Interviewer: The target is a Burkholderiaceae protein required for attachment to host cells, or possibly one domain of it: MVEVTWLVVADGGRARVFRMPGLTLDLQEVEVLVNDEYTGTVLTEKDREKFAKRVATYLDEGRLHQLYNRLRLAMESKFLGMVRSNLSEEARRMIFEQISEDLLPLSTQEIQARLRK

The starting design is an 86-residue minibinder: MSEELRAILRAYARGLKSARNDREAEDIYFALDGALKQYRDETGDEEDVDDILDALDDLVQELSDQGFSSLEIVKYVADLLERMAA

Predicted starting complex, target first:
């Protein structure tokens, strides 16, 4: 079993998934999920809910395949609630930190700095 | 450094020394990280906490680069915490 933290930075339009091995704050991007409706138009609430379910499904699959055993979520509170409500109980138990802030505008290095602060 | 902050460092140093495997070591280390950030947010003591977090990051990165396991690393972290709390 691999002792790995995943960090998910997301909003209703896309999600960046990072692995953080061991104790370090090094971010290794492993996936980017993009909302299918994220082209040229304003996303509806239904579009955001569908994407939240897709993100949750991705995280449930990662847990089932033992790709992480600790989960850190960073997204604004409404979207965070949508993702969290769609996670399996097992994946929800892996959450050790929730940052109710949209970090997608930040570069990877800026995200690392934010996690230290 | 306040006595409250010293007490946090000492408590987590004892916890880290008690870790028996990588999972426990990581759980306790991240609990320490959270406790330091909570202390900073509650008291406004940013300088001491940020210095501690930076020192921990540096030590963890150095030992990780040398191939140490999480369990091995947290023993060095515990020693550092005790020194800072002295």
């Amino acid at each position: 079993m691999v002792e790995v933290t995943w960090l998910v930075v997301a909003d209703g339009g896309r999600a960046r998934v990072f692995r953080m091995p061991g104790l370090t704050l090094d971010l290794q991007e492993v996936e980017v999920l993009v909302n299918d409706e994220y082209t040229g138009t304003v996303l509806t609430e239904k579009d955001r809910e569908k994407f939240a379910k897709r993100v949750a499904t991705y995280l449930d699959e990662g847990r089932l395949h033992q790709l992480y055993n600790r989960l850190r979520l960073a997204m604004e509170s409404k979207f965070l609630g949508m993702v969290r409500s769609n996670l399996s109980e097992e994946a929800r138990r892996m959450i050790f930190e929730q940052i109710s802030e949209d970090l997608l505008p930040l570069s990877t290095q800026e995200i690392q700095a934010r996690l230290r602060k | 450094m306040s006595e409250e902050l010293r007490a946090i460092l000492r408590a987590y140093a004892r916890g880290l020394k008690s870790a028996r495997n990588d999972r426990e070591a990581e759980d306790i280390y991240f609990a320490l990280d959270g406790a330091l950030k909570q202390y900073r947010d509650e008291t406004g003591d940013e300088e001491d906490v940020d210095d501690i977090l930076d020192a921990l990051d540096d030590l963890v990165q150095e030992l990780s680069d040398q191939g140490f396991s999480s369990l091995e690393i947290v023993k060095y972290v515990a020693d550092l915490l005790e020194r800072m709390a002295a």

How does it sit on the target?

Designer: It is a helical binder with no reliable placement, so its contacts can't be named. All structures and effects on binding here are computed, and none is measured.

Interviewer: The first design swaps D to H at position 22 and K to E at 37, in the binder's helix 2, and V to Y at 60, in helix 3. What happens?

Designer: None of the old residues has a known partner. The trio is predicted to bind worse, so the start remains the baseline, our best design so far. Placement is still uncertain, and no single swap can be blamed.

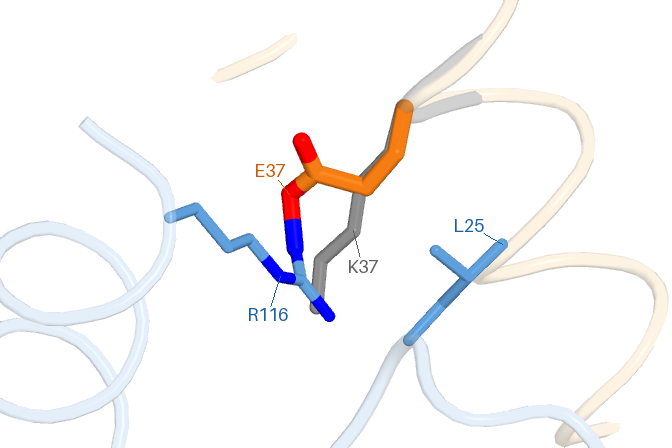
K to E at 37 with target L25 and R116, the old binder laid onto the new pose, with the old side chain gray, the new orange and target residues blue. These views use one predicted model apiece and draw its polar contacts as dashes; only those that persist from model to model count as bonds in the text.

Interviewer: What about S to N at position 70, in helix 4?

Designer: The serine's contacts are unknown. This swap is predicted to be deleterious and is dropped. The binder remains unplaced, leaving no structural explanation.

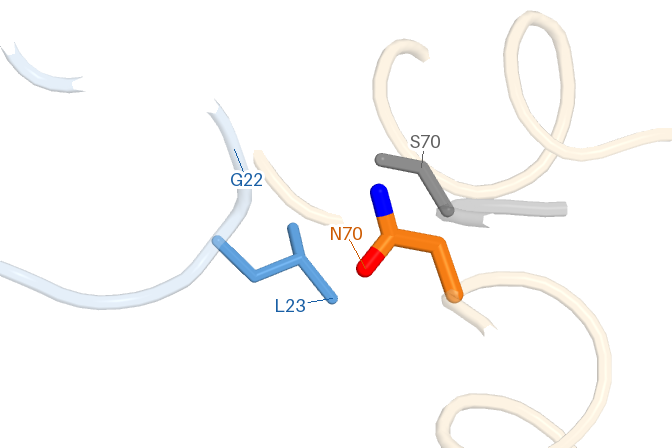
S to N at 70, with target G22 and L23.

Interviewer: And E to D at position 26, in helix 2?

Designer: The glutamate has no assignable partner. The design is inferior by the score, so the baseline stands. Aspartate keeps the charge on a shorter side chain, and no dependable pose emerges.

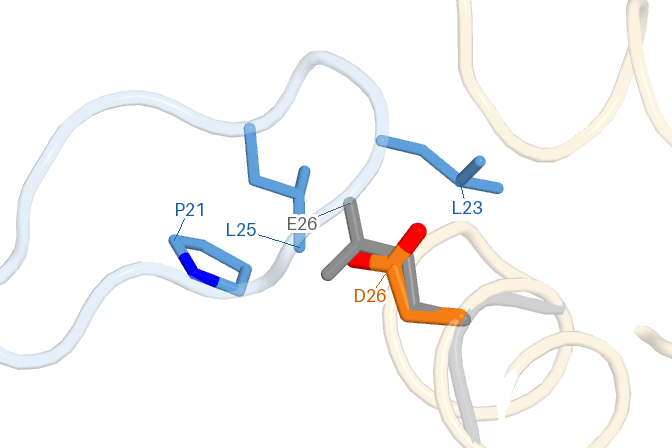
E to D at 26 with target P21, L23 and L25, the old binder laid onto the new pose.

Interviewer: Suppose that same E becomes Q?

Designer: That is predicted to be neutral and isn't kept. Removing the charge at about the same size still leaves the binder's position unresolved.

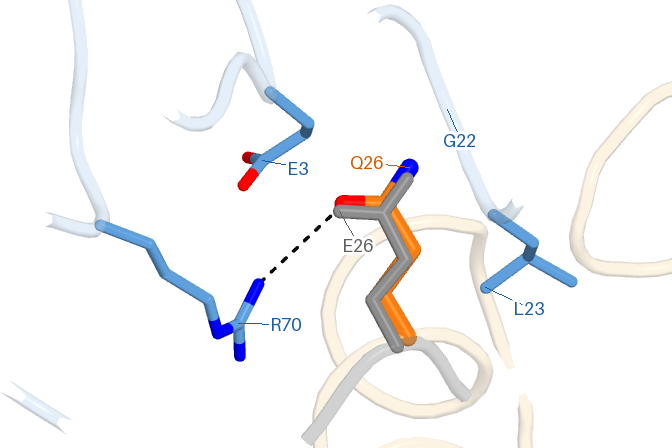
E to Q at 26, with target E3, G22, L23 and R70.

Interviewer: How does S to T at position 70 fare?

Designer: The serine still has no known contact. Threonine is expected to hurt, so serine stays. It adds a methyl beside the hydroxyl, but without a trustworthy pose I can't say why that matters.

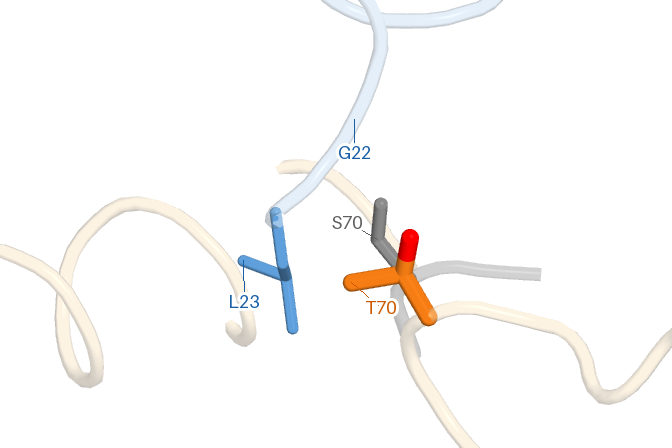
S to T at 70, with target G22 and L23.

Interviewer: What about D to H at position 57, in helix 3?

Designer: The aspartate has no defined contacts either. This design is predicted to bind far better and becomes the baseline. The binder now has a definite placement, with H57 resting against target L25 and R116. A ring can lie against leucine and the long arginine side chain, probably more comfortably than a small carboxylate that is costly to take out of water.

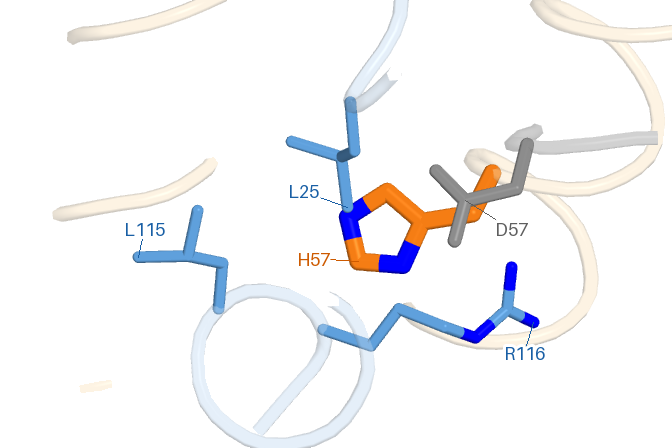
D to H at 57, with target L25, L115 and R116.

Interviewer: With H57 in place, what does Y to L at position 29 do?

Designer: That helix 2 tyrosine lies against L23, in a target loop. Leucine is predicted to be strongly deleterious, and Y29 stays. The binder loses its settled pose, suggesting that a smaller hydrophobic group can't replace the broad aromatic ring.

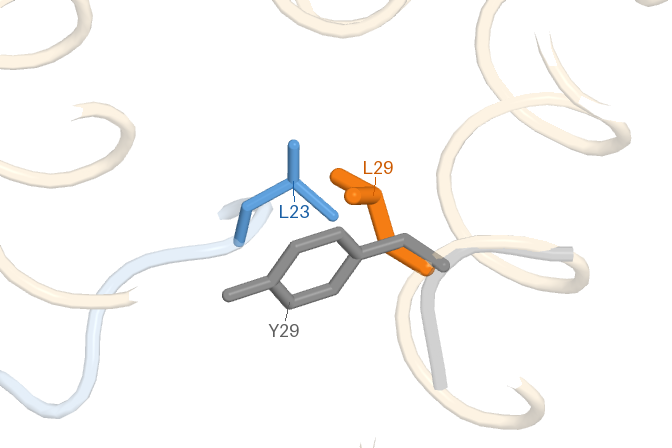
Y to L at 29 with target L23, the variant laid onto the earlier pose.

Interviewer: And S to N at position 70 on this baseline?

Designer: The serine now touches target L23. Asparagine is inferior by the score and is set aside. It still meets L23, and binder V60 gains contact with target T24. However, binder R23 loses a backbone hydrogen bond to target R70, and binder E26 leaves target G22. The larger amide may shift the binder at helix 2's expense.

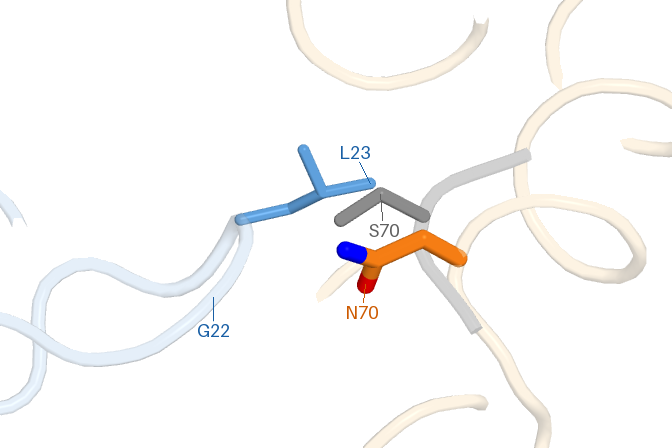
S to N at 70, beside target G22 and L23.

Interviewer: What comes of S to A at position 64, in helix 3?

Designer: The serine only grazes target T24. The swap is expected to help, and it joins the baseline. Alanine's contact is just as faint, so the interface doesn't explain the gain. Its stronger preference for helices may steady the binder.

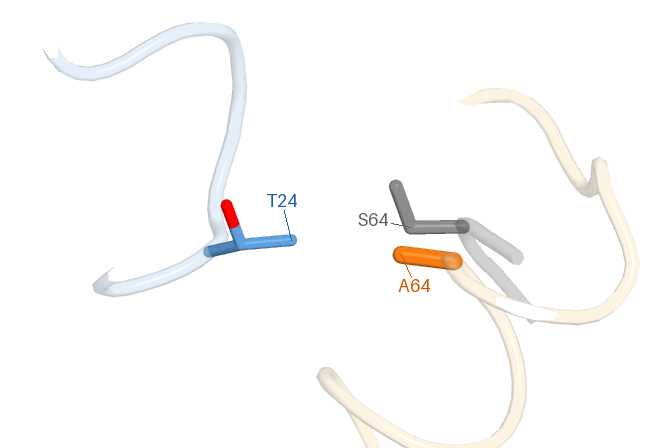
S to A at 64, with target T24.

Interviewer: With A64 carried forward, how does S to N at position 70 do?

Designer: Serine is still against target L23. The design is predicted to bind worse and is discarded. Asparagine keeps that contact, while binder R23 parts from target E3, perhaps another small displacement of helix 2.

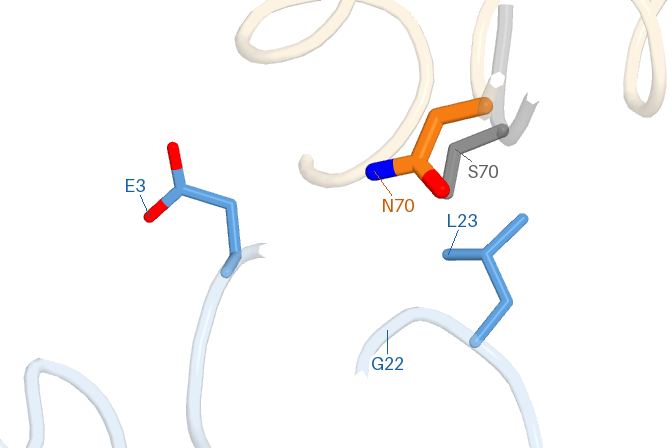
S to N at 70, with target E3, G22 and L23.

Interviewer: What about E to A at position 26?

Designer: The glutamate touches target E3, G22 and L23 and forms a salt bridge with target R70, but its negative charge sits close to that of E3. Alanine is predicted to be beneficial and enters the baseline. It keeps only the E3 contact. Relief from repulsion may outweigh the lost bridge. Uncharged glutamine made no difference earlier, albeit in an unplaced binder, so small size or helix preference may count too.

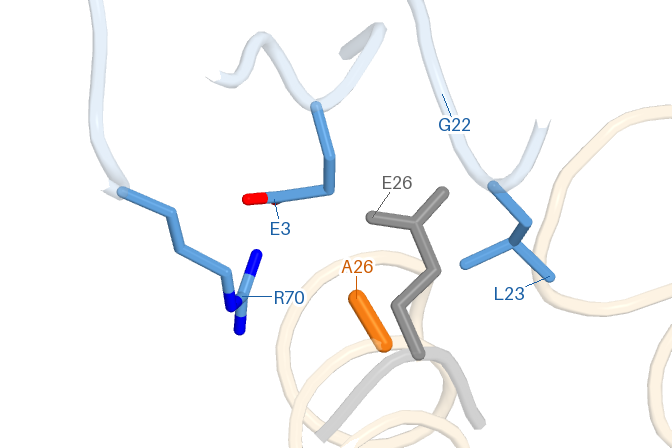
E to A at 26, with target E3, G22, L23 and R70.

Interviewer: And S to N at position 70, now alongside A26?

Designer: Serine again leans on target L23. The two designs are about level by the score, so the baseline holds. Asparagine touches the same leucine, and this time nothing is lost elsewhere. That fits the idea that its earlier cost came from disturbing other contacts.

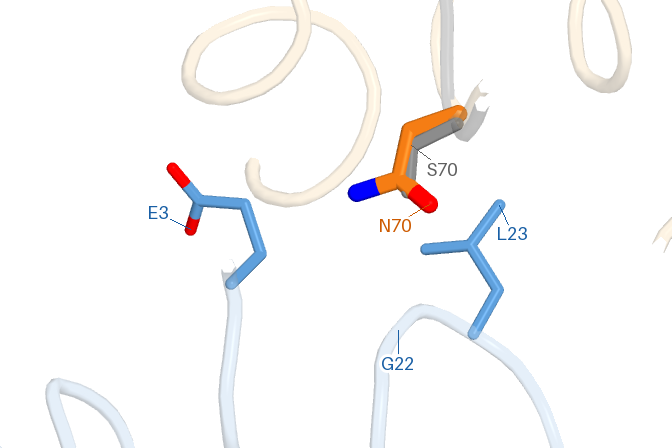
S to N at 70, near target E3, G22 and L23.

Interviewer: What happens with L to Q at position 53, Q to H at 61 and S to D at 70 together?

Designer: In helix 3, L53 brushes target R116 and K117, while Q61 touches target T24 and hydrogen-bonds to target D26. S70 meets target L23. The combination is expected to hurt badly and is rejected. Q53 and D70 keep their predecessors' contacts, and H61 keeps the hydrogen bond but leaves T24. Binder D54 also loses a backbone hydrogen bond to target R116. Those losses could matter, as could a charge against leucine, but the swaps can't be separated.

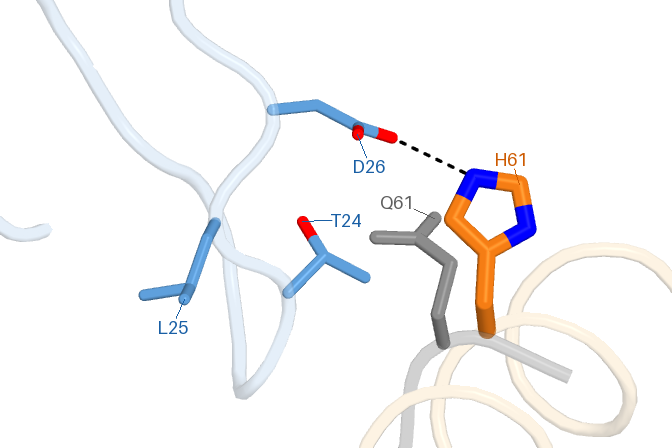
Q to H at 61, with target T24, L25 and D26.

Interviewer: How about K to R at position 17, in helix 1?

Designer: The lysine makes no lasting contact with the target. The design is predicted to bind about as well, and the baseline is unchanged. Arginine finds no partner either, as suits a conservative swap away from the interface.

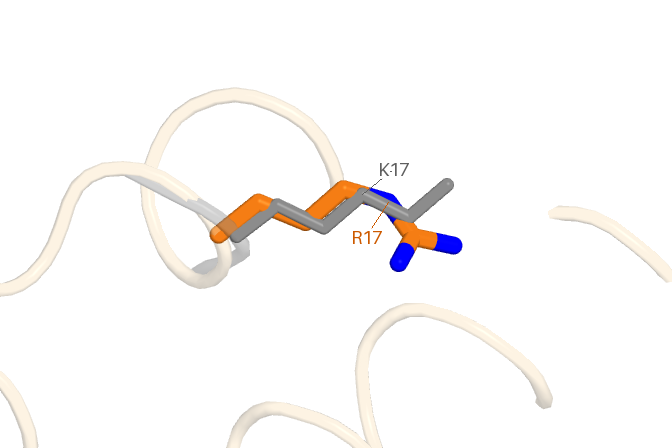
K to R at 17, with no target residue near enough to draw.

Interviewer: What about A to S at position 7, D to L at 33 and S to Y at 70?

Designer: A7, in helix 1, has no steady partner. D33, in helix 2, sits near the like charge of target E97, and S70 touches target L23. This design is superior by the score, and all three swaps pass into the baseline.

S7 stays out of contact, L33 nestles against target F96, and Y70 spreads across target E3, G22 and L23. Elsewhere, binder R23 moves away from target E3 and from the like charge of target R70. Binder D27 approaches the negative E3, and binder Q61 loses its hydrogen bond to target D26. Trading repulsion for hydrophobic contact at 33 and covering more surface at 70 are both plausible gains, but neither is isolated.

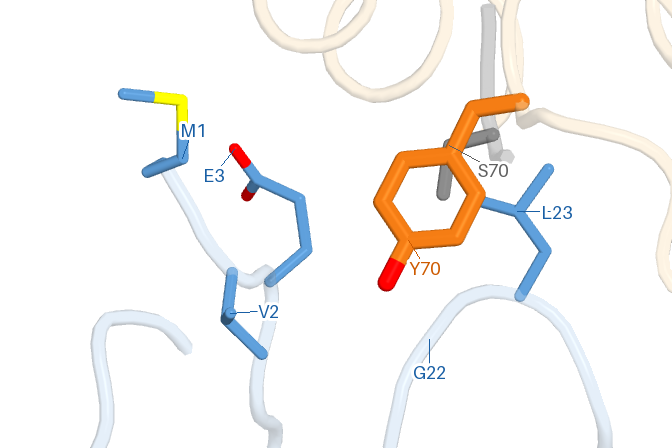
S to Y at 70, with target M1, V2, E3, G22 and L23.

Interviewer: From there, what of A to Q at position 26, K to R at 37 and D to E at 58?

Designer: A26 touches target E3. K37 forms a salt bridge with target E97, close to the positive target R72, and D58 pairs with target R116. The design is predicted to bind far worse and isn't kept. Its placement becomes uncertain. Every charge is preserved but every side chain grows, so crowding is possible, though I can't pin it on one swap.

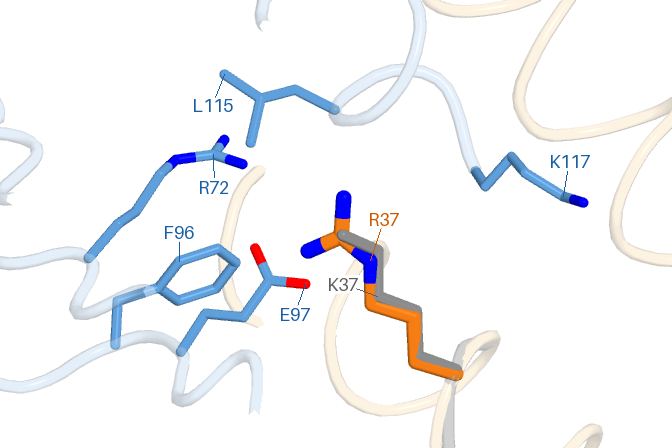
K to R at 37 with target R72, F96, E97, L115 and K117, the variant laid onto the earlier pose.

Interviewer: And H to N at position 57?

Designer: Histidine lies against target L25 and R116 and hydrogen-bonds to the backbone of R116. Asparagine is far inferior by the score, so H57 stays. The hydrogen bond and R116 contact survive, and binder Y70 gains a hydrogen bond to the backbone of target G22, but the L25 contact disappears. Hydrogen bonding apparently can't replace the ring's reach to that leucine.

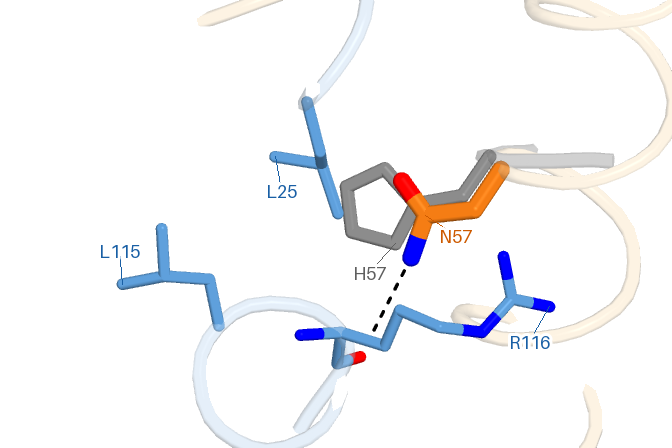
H to N at 57, with target L25, L115 and R116.

Interviewer: What does K to W at position 37 do?

Designer: The lysine pairs with target E97, beside target R72. Tryptophan is predicted to be highly deleterious and is dropped. The binder can no longer be placed reliably. Losing the salt bridge, adding a bulky ring, or both could be responsible.

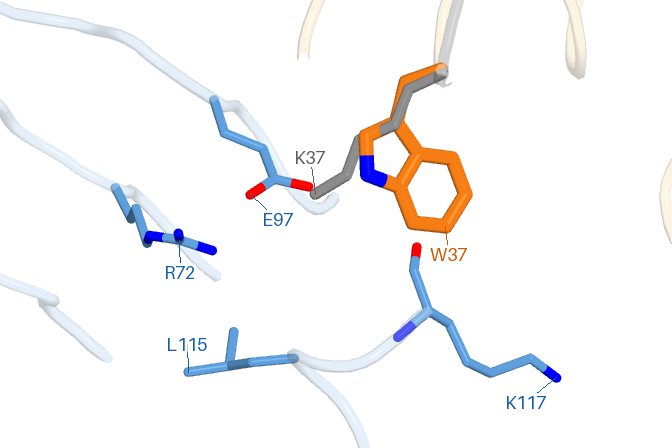
K to W at 37 with target R72, E97, L115 and K117, the variant laid onto the earlier pose.

Interviewer: And H to W at position 57?

Designer: Histidine has its contacts with target L25 and R116, including the bond to the backbone. Tryptophan is expected to hurt greatly, so the baseline stands. It retains all those interactions, so the contacts don't account for the result. The larger ring may simply fit less comfortably.

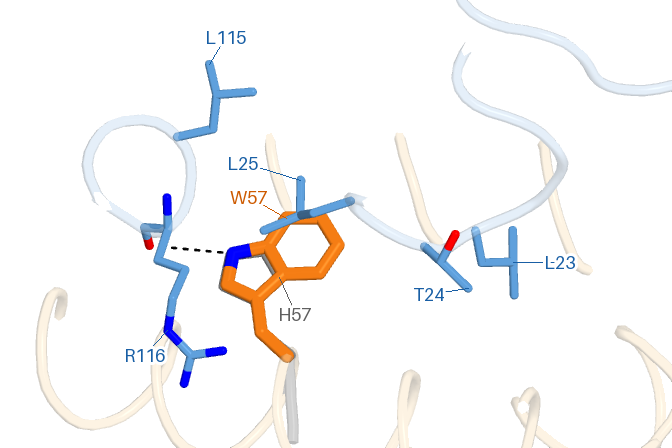
H to W at 57, with target L23, T24, L25, L115 and R116.

Interviewer: Which design comes out best overall?

Designer: The one with A to S at 7, E to A at 26, D to L at 33, D to H at 57, S to A at 64 and S to Y at 70: MSEELRSILRAYARGLKSARNDREAADIYFALLGALKQYRDETGDEEDVDDILDALHDLVQELADQGFSYLEIVKYVADLLERMAA

It is predicted to bind far better than the start, with a confidently modelled interface formed by helices 2, 3 and 4.

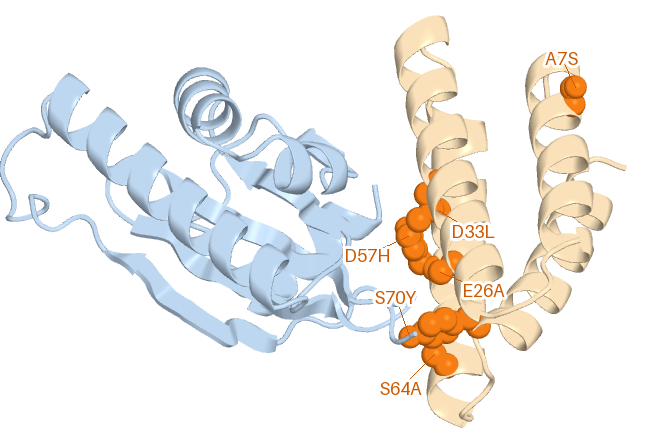
The whole final complex, with the target pale blue, the binder pale orange and side chains that differ from the start as orange spheres.

Interviewer: So what does this target want from a binder?

Designer: The predictions favor hydrophobic and aromatic cover for the target loop from G22 to L25. Binder Y29, F30, V60, Y70 and I73 gather around target L23, while V60 and Q61 meet target T24. The clearest preference is histidine at 57, which reaches target L25 and bonds to the backbone of target R116. Aspartate, asparagine and tryptophan there are all far inferior by the score.

Nearby, binder F30 and L33 cover target F96, although L33 and Y70 are supported only as part of a group. Salt bridges border the patch: binder D27 with target R70, binder K37 with target E97, and binder D54 and D58 with target R116. Alanine is favored at binder position 26, beside target E3, and at 64.

The predictions argue against trading the ring at 29 for leucine or the lysine at 37 for tryptophan, and asparagine at 70 offers nothing. More tentatively, they discourage an acid at 26 or 33, facing the target's glutamates, and enlarging several interface side chains at once, even with their charges preserved.